Side-chain swaps in an antibody Fv against bacterial D-ribose pyranase

Target, D-ribose pyranase: MKKIGVLNQGISEVIAGMGHKDQLVIGDCGLPIPQGIRRIDIALTPGVPGFLETLCVILQELEVESAVIANEMETVSPKMYEGVKELLGAVPIHRCSHEEFKEMNQKAVAVIRTGECTPYANIILNSGVNF

Starting Fv: VH: QVQLVQSGAEVKKPGASVKVSCKASGYTFTKKAMHWVRQAPGQGLEWMGYINFPIGKTKYAQNFQDRVTMTRDTSISTAYMELSRLRSDDTAVYYCARLRTETDDNALYYWGQGTTVTVSS VL: DIVMSQSPSSLSASVGDRVTITCKSSQSLFYKVSQKNALAWYQQKPGKSPKLLIYWADKLESGVPDRFSGSGSGTDFTLTISSLQPEDFATYYCQQYTNIYTFGQGTKLEIK

Folding the sequences together gives this model.
């Protein structure tokens, strides 16, 4: 058993295989996941796991050079937006419309579906390098 | 109102280590990232790295990767930068600096007063 | 790492002059999604900590006189002081903040 970090097999596999500029998406339970894109469904029940706790765990293992969120996260779910800003620290967060966000998901390596029910609790993580 | 207050000047010999502290006050919050930047005499600014307080994750500039350790103690709102195996070219002023959360940029808005570290035999 | 190159290294000018300082990055700082460039300008006076002047390449920080402006995109950026004042004597640094932060080497501005 792994001592720390991501225990989920699918997430661990994806992170280990990601190269520079590959994209990983973490979404709420309602985010549409494009056909042909790997779906990693970890939602157990409404609210479990939460979006921010999932993001926190993934950020400990994935080198992220930038992130993208929908503009609507700030206006509709401001507490979630503050949580994202806190977790990302110095990693730049870019914003676009929710429609543009959904289009960008077409290029993701995988989409992780959480149990989060808060609207617009979705993020694209752009992989960086650790060297 | 937000203030970053750093520890006092230090004189060290080559091969020693130095640990500089940076205490945040005002409504400043130890749950954000703290950056460290140094400036050798007559030289420019050199970014050393950061620590992300909520996650505890660090990112170091390549030049410092094997010698620097950044830590925090959230109970006293203090960040630390430790540089080991000091050499004479580590003589510099060391600054802590941090982001603000009121904007979406990651520019360095709050700066400490600087801590002079002198490395001489 | 992204290398930041400033020009000139030093500059002498008179009060009232228009001053430009250029900064060039080895890679684009432009984020197409946000339409923003991750570039800041700082002023540092002798014995003092740096002070943020400009962020996102062209956004003037609150409390900074409007004679300061930033421009540019991608790899080429400019700081402009439209009418130089005696208090503008300082060293100016550009800085990229994409992922690993890097500063330019600085431009020392001296008043004639």
């Amino acid at each position: 058993m792994k001592k720390i970090g991501v225990l989920n097999q699918g997430i661990s596999e994806v992170i280990a295989g990601m190269g520079h500029k590959d994209q990983l998406v973490i979404g709420d339970c309602g985010l549409p996941i494009p056909q042909g894109i790997r779906r990693i469904d970890i939602a157990l029940t409404p609210g479990v796991p939460g979006f921010l706790e999932t993001l926190c765990v993934i950020l400990q293992e994935l080198e992220v050079e930038s992130a993208v969120i929908a503009n609507e996260m700030e206006t509709v779910s401001p507490k979630m937006y503050e949580g994202v800003k806190e977790l990302l620290g110095a990693v730049p967060i870019h914003r676009c419309s929710h429609e543009e966000f959904k289009e960008m998901n077409q290029k993701a390596v995988a989409v992780i579906r959480t149990g989060e029910c808060t609207p617009y609790a979705n993020i694209i993580l752009n992989s960086g390098v650790n060297f | 109102q937000v203030q970053l207050v750093q520890s006092g000047a230090e004189v060290k010999k080559p091969g020693a280590s130095v640990k500089v502290s940076c205490k945040a006050s005002g409504y400043t919050f130890t749950k954000k990232a703290m950056h460290w930047v140094r400036q050798a005499p007559g030289q420019g600014l050199e970014w050393m790295g950061y620590i992300n307080f909520p996650i505890g994750k660090t990112k170091y500039a390549q030049n410092f990767q094997d010698r620097v350790t950044m830590t925090r103690d959230t109970s006293i709102s203090t960040a630390y930068m430790e540089l080991s195996r000091l050499r004479s070219d580590d003589t510099a002023v060391y600054y802590c600096a941090r982001l603000r959360t009121e904007t979406d940029d990651n520019a360095l808005y709050y700066w400490g007063q600087g801590t002079t570290v002198t490395v001489s035999s | 790492d992204i290398v930041m190159s400033q020009s000139p290294s030093s500059l002498s000018a008179s009060v009232g002059d228009r001053v430009t300082i250029t900064c060039k990055s080895s890679q684009s700082l432009f984020y197409k999604v946000s339409q923003k460039n991750a570039l800041a300008w700082y002023q540092q006076k002798p014995g003092k900590s740096p002070k943020l002047l400009i962020y996102w390449a062209d956004k003037l920080e609150s409390g900074v006189p409007d004679r300061f402006s930033g421009s540019g995109s991608g790899t080429d950026f400019t700081l402009t002081i439209s009418s130089l004042q005696p208090e503008d004597f300082a060293t100016y640094y550009c800085q990229q903040y994409t992922n690993i932060y890097t500063f330019g080497q600085g431009t020392k501005l001296e008043i004639k």

The site runs from a target helix carrying Lys85 to Leu88, through the Gly89 to Pro92 loop, into a strand bearing His94, Arg95 and Cys96. Leu59, Glu63, Glu65 and Val129 also contribute.

Binder residues are marked HC (heavy chain) or LC (light chain), and unmarked residues are the target's. Numbering is sequential along each chain. The parent is the best design so far. All structures and outcomes here are computed, and none has been checked by experiment.

1. HC Y50D and LC S34T replace a tyrosine resting on Ala90 and a serine that touches and hydrogen-bonds to His94. With both in place, the Fv is predicted to bind far worse. No reliable pose emerges. Trading a ring for a charge beside nonpolar Ala90 could be costly, but either swap may be responsible.

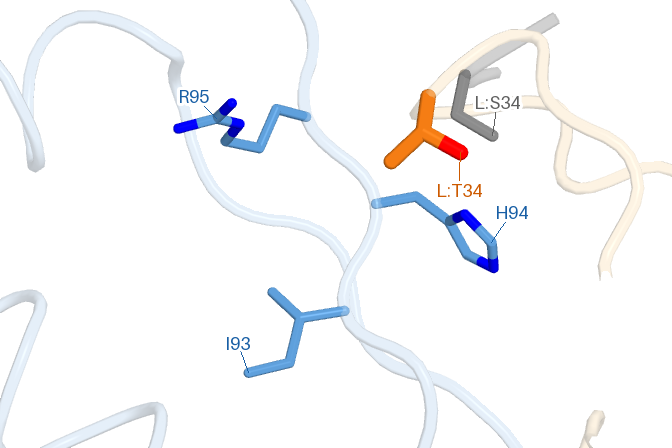
LC S34T overlaid on the parent's pose, with the old side chain gray, the new one orange, and target Ile93, His94 and Arg95 blue. These views use one predicted model apiece and draw its polar contacts as dashes; the text counts only contacts that most of the models share.

2. LC S34I changes the same His94 partner, and LC T98S shortens a threonine that grazes Glu65 and Pro92. In silico, the pair should lower affinity sharply. The Fv cannot be placed with confidence. Both swaps so far at LC 34 add a beta branch, which may fit poorly beside His94, though neither is tested alone.

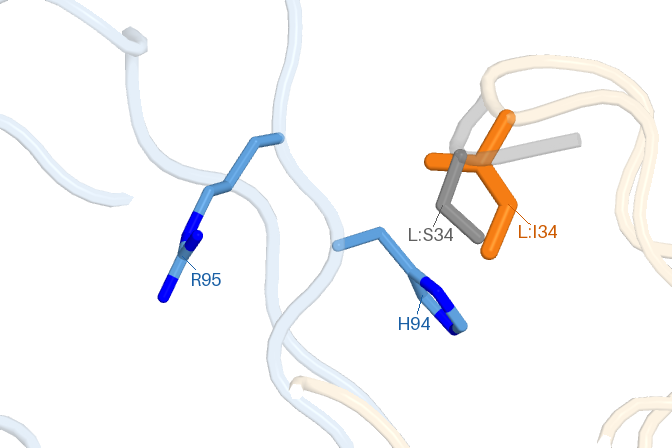
LC S34I beside target His94 and Arg95.

3. HC N52Q lengthens an amide bonded to the Leu87 backbone, and HC P54R replaces a proline just brushing Glu86 and Leu87. The modeled complex suggests little change in binding, so the parent stays. HC Gln52 bonds to the Leu88 backbone instead, while HC Arg54 pairs with Glu86 and leans on Leu87. HC Ile55 loses Leu59, perhaps offsetting the gains.

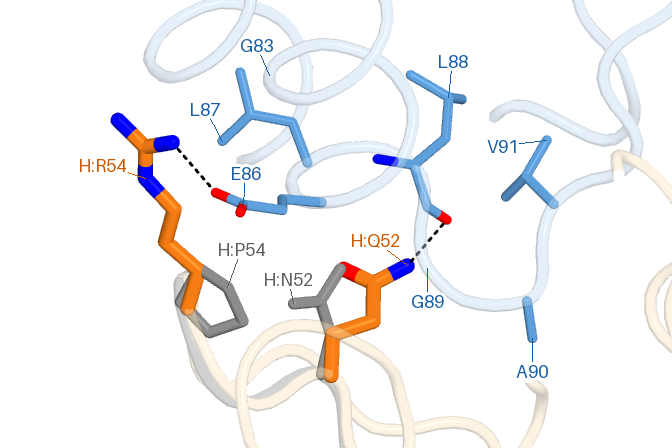
HC N52Q and P54R near target Glu86, Leu87 and Leu88.

4. LC S34D and LC N99Y alter the serine at His94 and an asparagine lying against Glu65. Predicted binding is better, and this becomes the parent. LC Asp34 keeps the serine's interactions and LC Tyr99 stays on Glu65. HC Pro54 settles against Glu86, while HC Asn106 loses its Val91 backbone bond. A carboxylate may suit the histidine, or the ring may cover more surface.

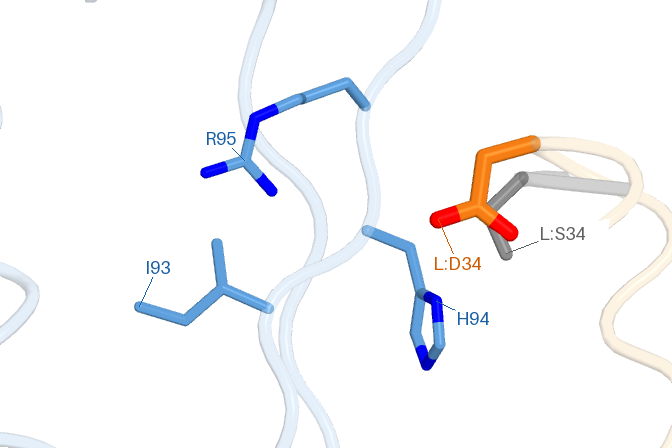
LC S34D with target Ile93, His94 and Arg95.

5. HC K31R changes a lysine resting on Glu86, and LC V33I enlarges a valine touching His94 and Cys96. With these in place, the Fv is expected to bind about the same, and neither is kept. HC Arg31 adds a salt bridge to Glu82, but LC Ile33 contacts only His94. The effects may cancel, or both may be small.

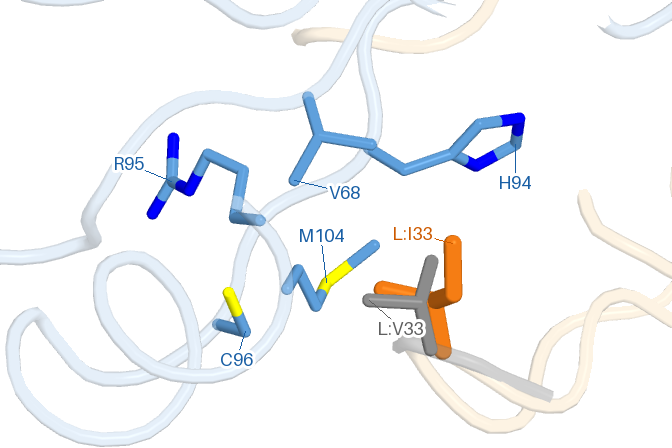
LC V33I among target Val68, His94, Cys96 and Met104.

6. HC N52F removes the amide bonded to the Leu87 backbone, and HC L99T shrinks a leucine sitting on Ala90. By computation, affinity should fall steeply. There is no trustworthy pose to inspect. Phenylalanine is bulky and cannot supply that hydrogen bond, a plausible cause, although the threonine may contribute.

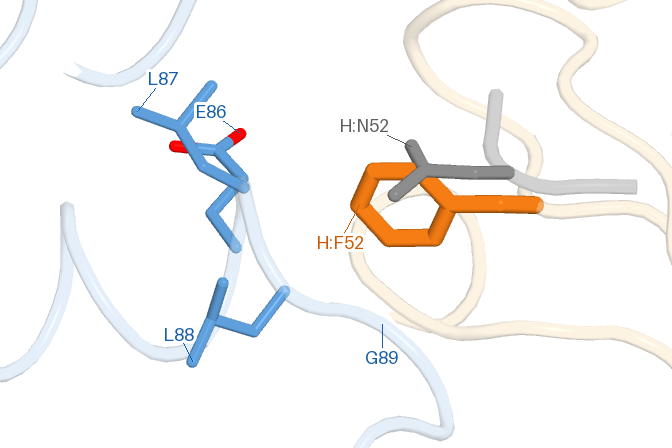
HC N52F beside target Glu86 through Gly89.

7. HC L99Q replaces the leucine on Ala90, while LC V33I again changes the valine at His94 and Cys96. The model suggests tighter binding, and both carry forward. HC Gln99 keeps Ala90 and bonds to the Gly89 backbone, and LC Ile33 adds Val68 and Met104. HC Lys32 gains a backbone-to-backbone bond with Glu86, which HC Pro54 leaves. Since LC V33I brings no evident gain in trial 5, an amide reaching the loop backbone is the likelier help, though it is not isolated.

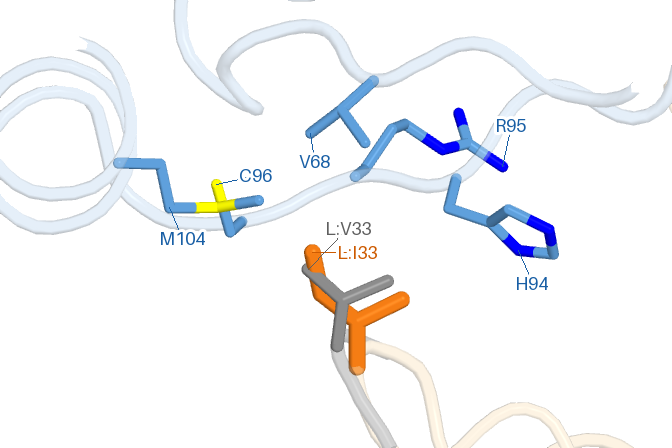
LC V33I with target Val68, His94, Cys96 and Met104.

8. HC N52M, HC K57I and LC D34L make three polar positions hydrophobic. HC Asn52 bonds to Leu87 and LC Asp34 to His94, while HC Lys57 pairs with Glu63 and bonds to the Leu59 and Leu62 backbones. Binding is expected to be far poorer. No dependable pose results, probably because none of the new side chains can replace those polar bonds.

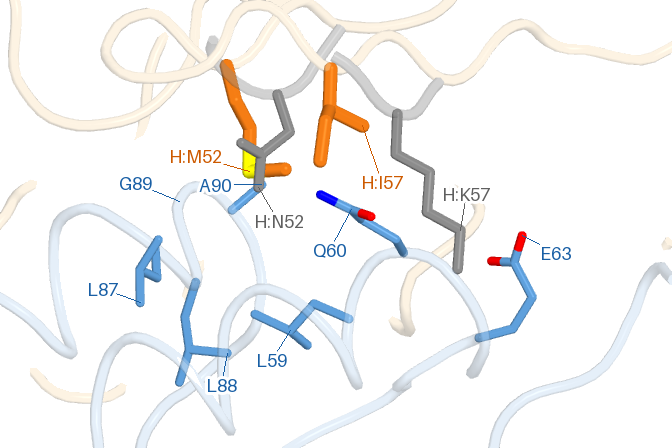
HC K57I and N52M near target Leu59, Glu63 and Leu87.

9. HC N52D puts a charge on the Leu87 backbone's partner, and HC D104Q neutralizes an aspartate paired with Arg95. With these swaps, predicted binding is much worse. Both new residues only skim the target. HC Lys31 and HC Lys32 lose their bonds to Glu86, and HC Lys57 its bond to Leu59. Aspartate cannot donate a hydrogen bond to a backbone carbonyl, which may unsettle this region.

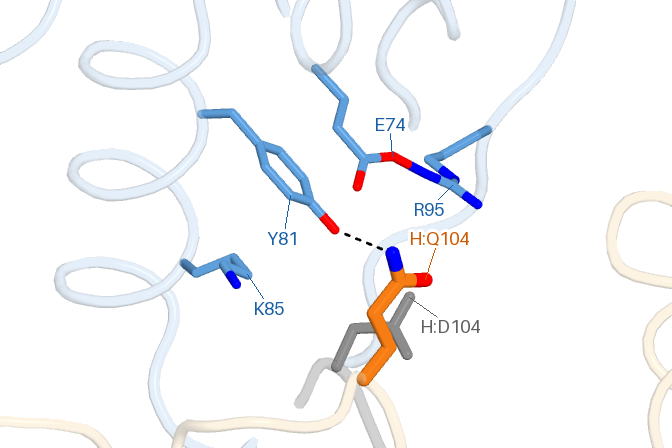
HC D104Q among target Glu74, Tyr81, Lys85 and Arg95.

10. HC K31L and HC K57E replace lysines paired with Glu86 and Glu63, and LC Y99Q replaces the ring on Glu65. The modeled complex suggests essentially unchanged binding, and the parent stays. HC Leu31 and LC Gln99 still touch their partners, and HC Ala33 gains Ala90. Yet HC Glu57 sits near like-charged Glu63, and bonds to the Glu86 and Val129 backbones vanish. The contacts do not explain this tolerance.

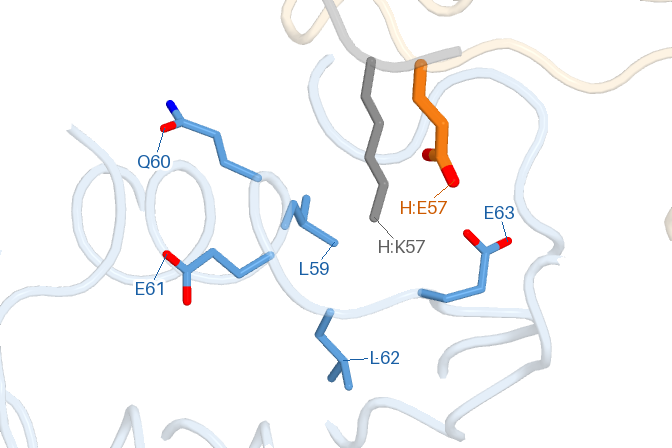
HC K57E beside target Leu59 through Glu63.

11. HC N52F, K59W and N106F install aromatics. The old side chains bond to the backbones of Leu87, Val129 and Ala90 respectively, and HC Lys59 also pairs with Glu63. If these swaps are made, binding is predicted to be far poorer. No convincing pose is found. Large rings probably fit badly where polar groups meet the target's main chain.

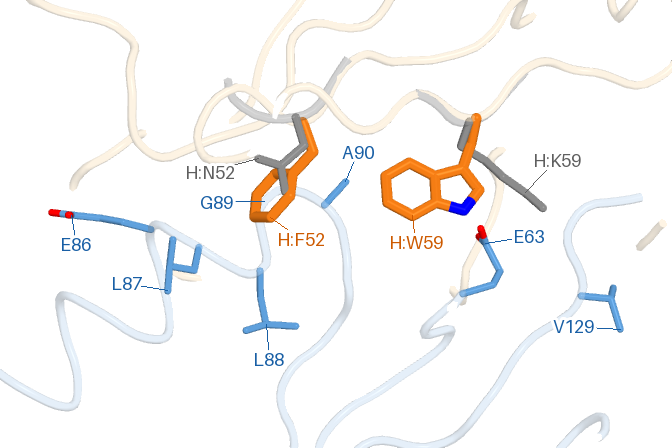
HC K59W and N52F overlaid on the parent's pose, near target Glu63, Leu87 and Val129.

12. HC K31R, K32V and D104Q change a lysine paired with Glu86, another lying on Lys85 with its backbone bonded to Glu86, and the aspartate paired with Arg95. In silico, affinity should hardly move, so none is kept. HC Arg31 bridges Glu82 and Glu86, HC Val32 has no lasting contact, and HC Gln104 hydrogen-bonds to Glu74 and Arg95. Tolerance of HC D104Q here points to HC N52D as the likelier problem in trial 9.

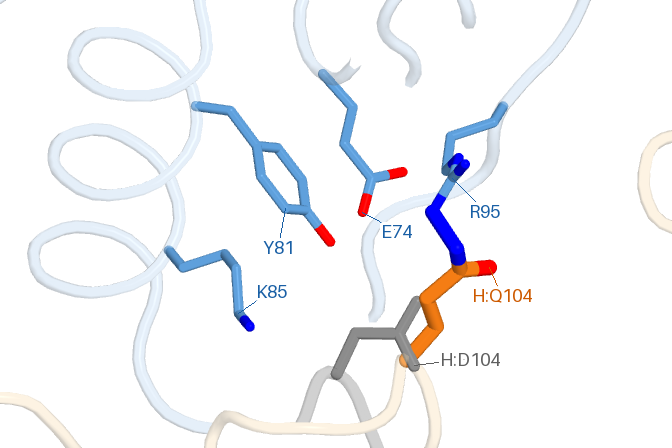
HC D104Q with target Glu74, Tyr81, Lys85 and Arg95.

13. HC N52H replaces the amide at Leu87, and LC Y31T removes a ring resting on His94. With both in place, the Fv is predicted to bind far worse. HC His52 nevertheless bonds to the Glu86 and Leu87 backbones, and LC Thr31 still touches His94. HC Lys32 loses its Glu86 bond and HC Pro54 leaves Leu87. Crowding at the helix or thinner cover on His94 may matter, but the contacts hardly account for so large a drop.

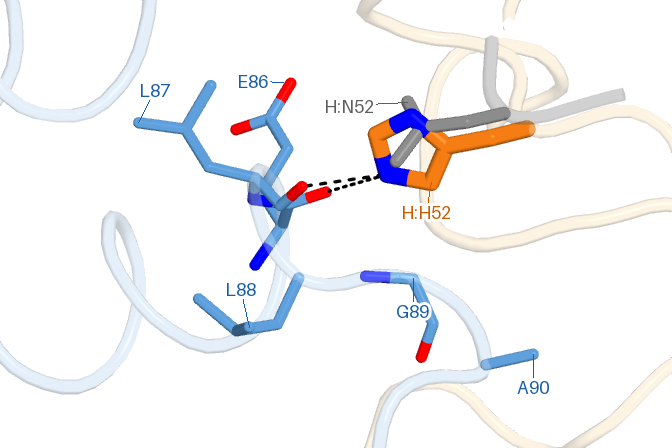
HC N52H beside target Glu86 through Ala90.

14. HC K32R changes the lysine at Lys85 and Glu86, and HC P54A replaces a proline lying on Leu87. By computation, affinity should rise, and this becomes the parent. HC Arg32 bonds to the Gly89 backbone as HC Gln99 lets go of it. HC Ala54 touches Glu86, HC Thr30 bonds to Glu86, and the HC Lys31 salt bridge moves to Glu82. Arginine's reach or a freer backbone may seat these loops better.

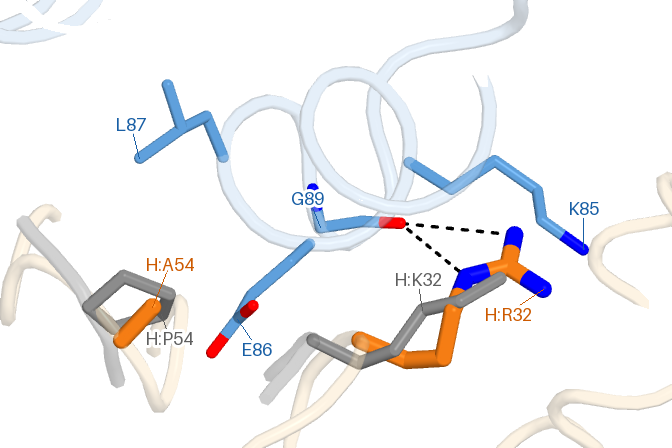
HC K32R and P54A near target Lys85, Glu86, Leu87 and Gly89.

15. HC Y50S removes the ring on Ala90, LC I33Y enlarges the residue at His94 and Cys96, and LC T98R replaces a threonine grazing Pro92. The model suggests looser binding. HC Ser50 scarcely reaches Ala90, and LC Tyr33 lies on Cys96, Glu100 and Met104. LC Arg98 meets His94, while LC Asp34 shifts its packing to Arg95. Lost cover on Ala90 would fit trial 1 too, though the rearrangement at His94 may also cost something.

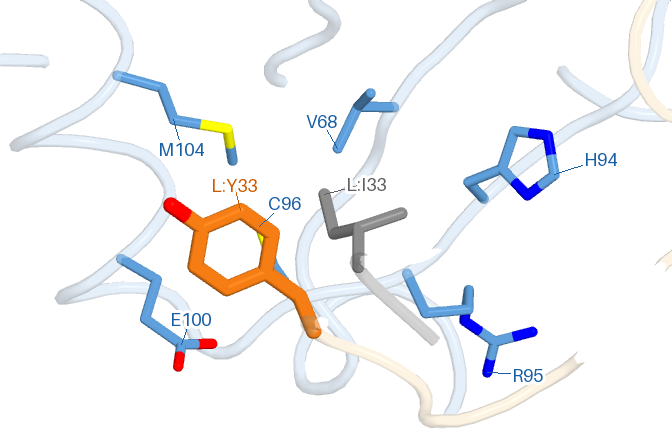
LC I33Y among target His94, Cys96, Glu100 and Met104.

16. HC D104E lengthens the acid paired with Arg95, while HC F53L and D105N change residues with no stable target contact. Binding is expected to be better, and all three are kept. HC Glu104 retains the salt bridge, bonds to Tyr81 and lies against Tyr81, Ile93 and Arg95. HC Ala33 and HC Gln99 gain Gly89, while HC Lys31 loses its Glu82 bridge. Extra reach is a plausible reason, though the other two swaps, still without steady contacts, could shape the loops.

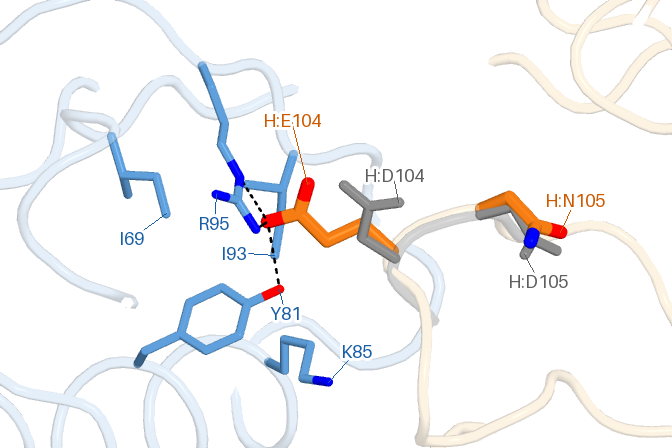
HC D104E and D105N near target Tyr81, Ile93 and Arg95.

The best design overall comes from trial 16 and is predicted to bind far better than the start, with a confidently modeled interface. It carries HC K32R, F53L, P54A, L99Q, D104E and D105N, plus LC V33I, S34D and N99Y.

Final Fv: VH: QVQLVQSGAEVKKPGASVKVSCKASGYTFTKRAMHWVRQAPGQGLEWMGYINLAIGKTKYAQNFQDRVTMTRDTSISTAYMELSRLRSDDTAVYYCARQRTETENNALYYWGQGTTVTVSS VL: DIVMSQSPSSLSASVGDRVTITCKSSQSLFYKIDQKNALAWYQQKPGKSPKLLIYWADKLESGVPDRFSGSGSGTDFTLTISSLQPEDFATYYCQQYTYIYTFGQGTKLEIK

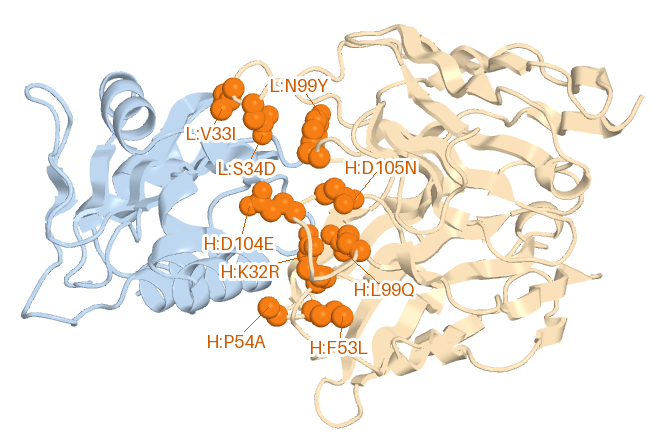
The final complex, with the target pale blue, the binder pale orange and side chains that differ from the start as orange spheres.

Against this target, the predictions favor hydrogen-bond donors facing the backbone from Leu87 to Ala90: HC Asn52, Arg32, Gln99 and Asn106, with HC Tyr50 covering Ala90. They favor a long acid at HC 104 reaching Tyr81 and Arg95, although glutamine can be tolerated. Around His94, the preferred set is an aromatic at LC 31, a medium aliphatic at LC 33 and a small polar residue at LC 34, with LC Tyr99 on Glu65. HC Lys57 and Lys59 complement Glu63, but the charges at HC 57 and HC 31 appear negotiable.

The predictions argue against aromatic, hydrophobic or acidic residues at HC 52, where only the glutamine variant holds level. Variants that shrink HC Tyr50 or put beta-branched or hydrophobic residues at LC 34 also fare poorly, and an extra salt bridge does not reliably help. Every trial combines swaps, so these preferences for single positions remain inferences.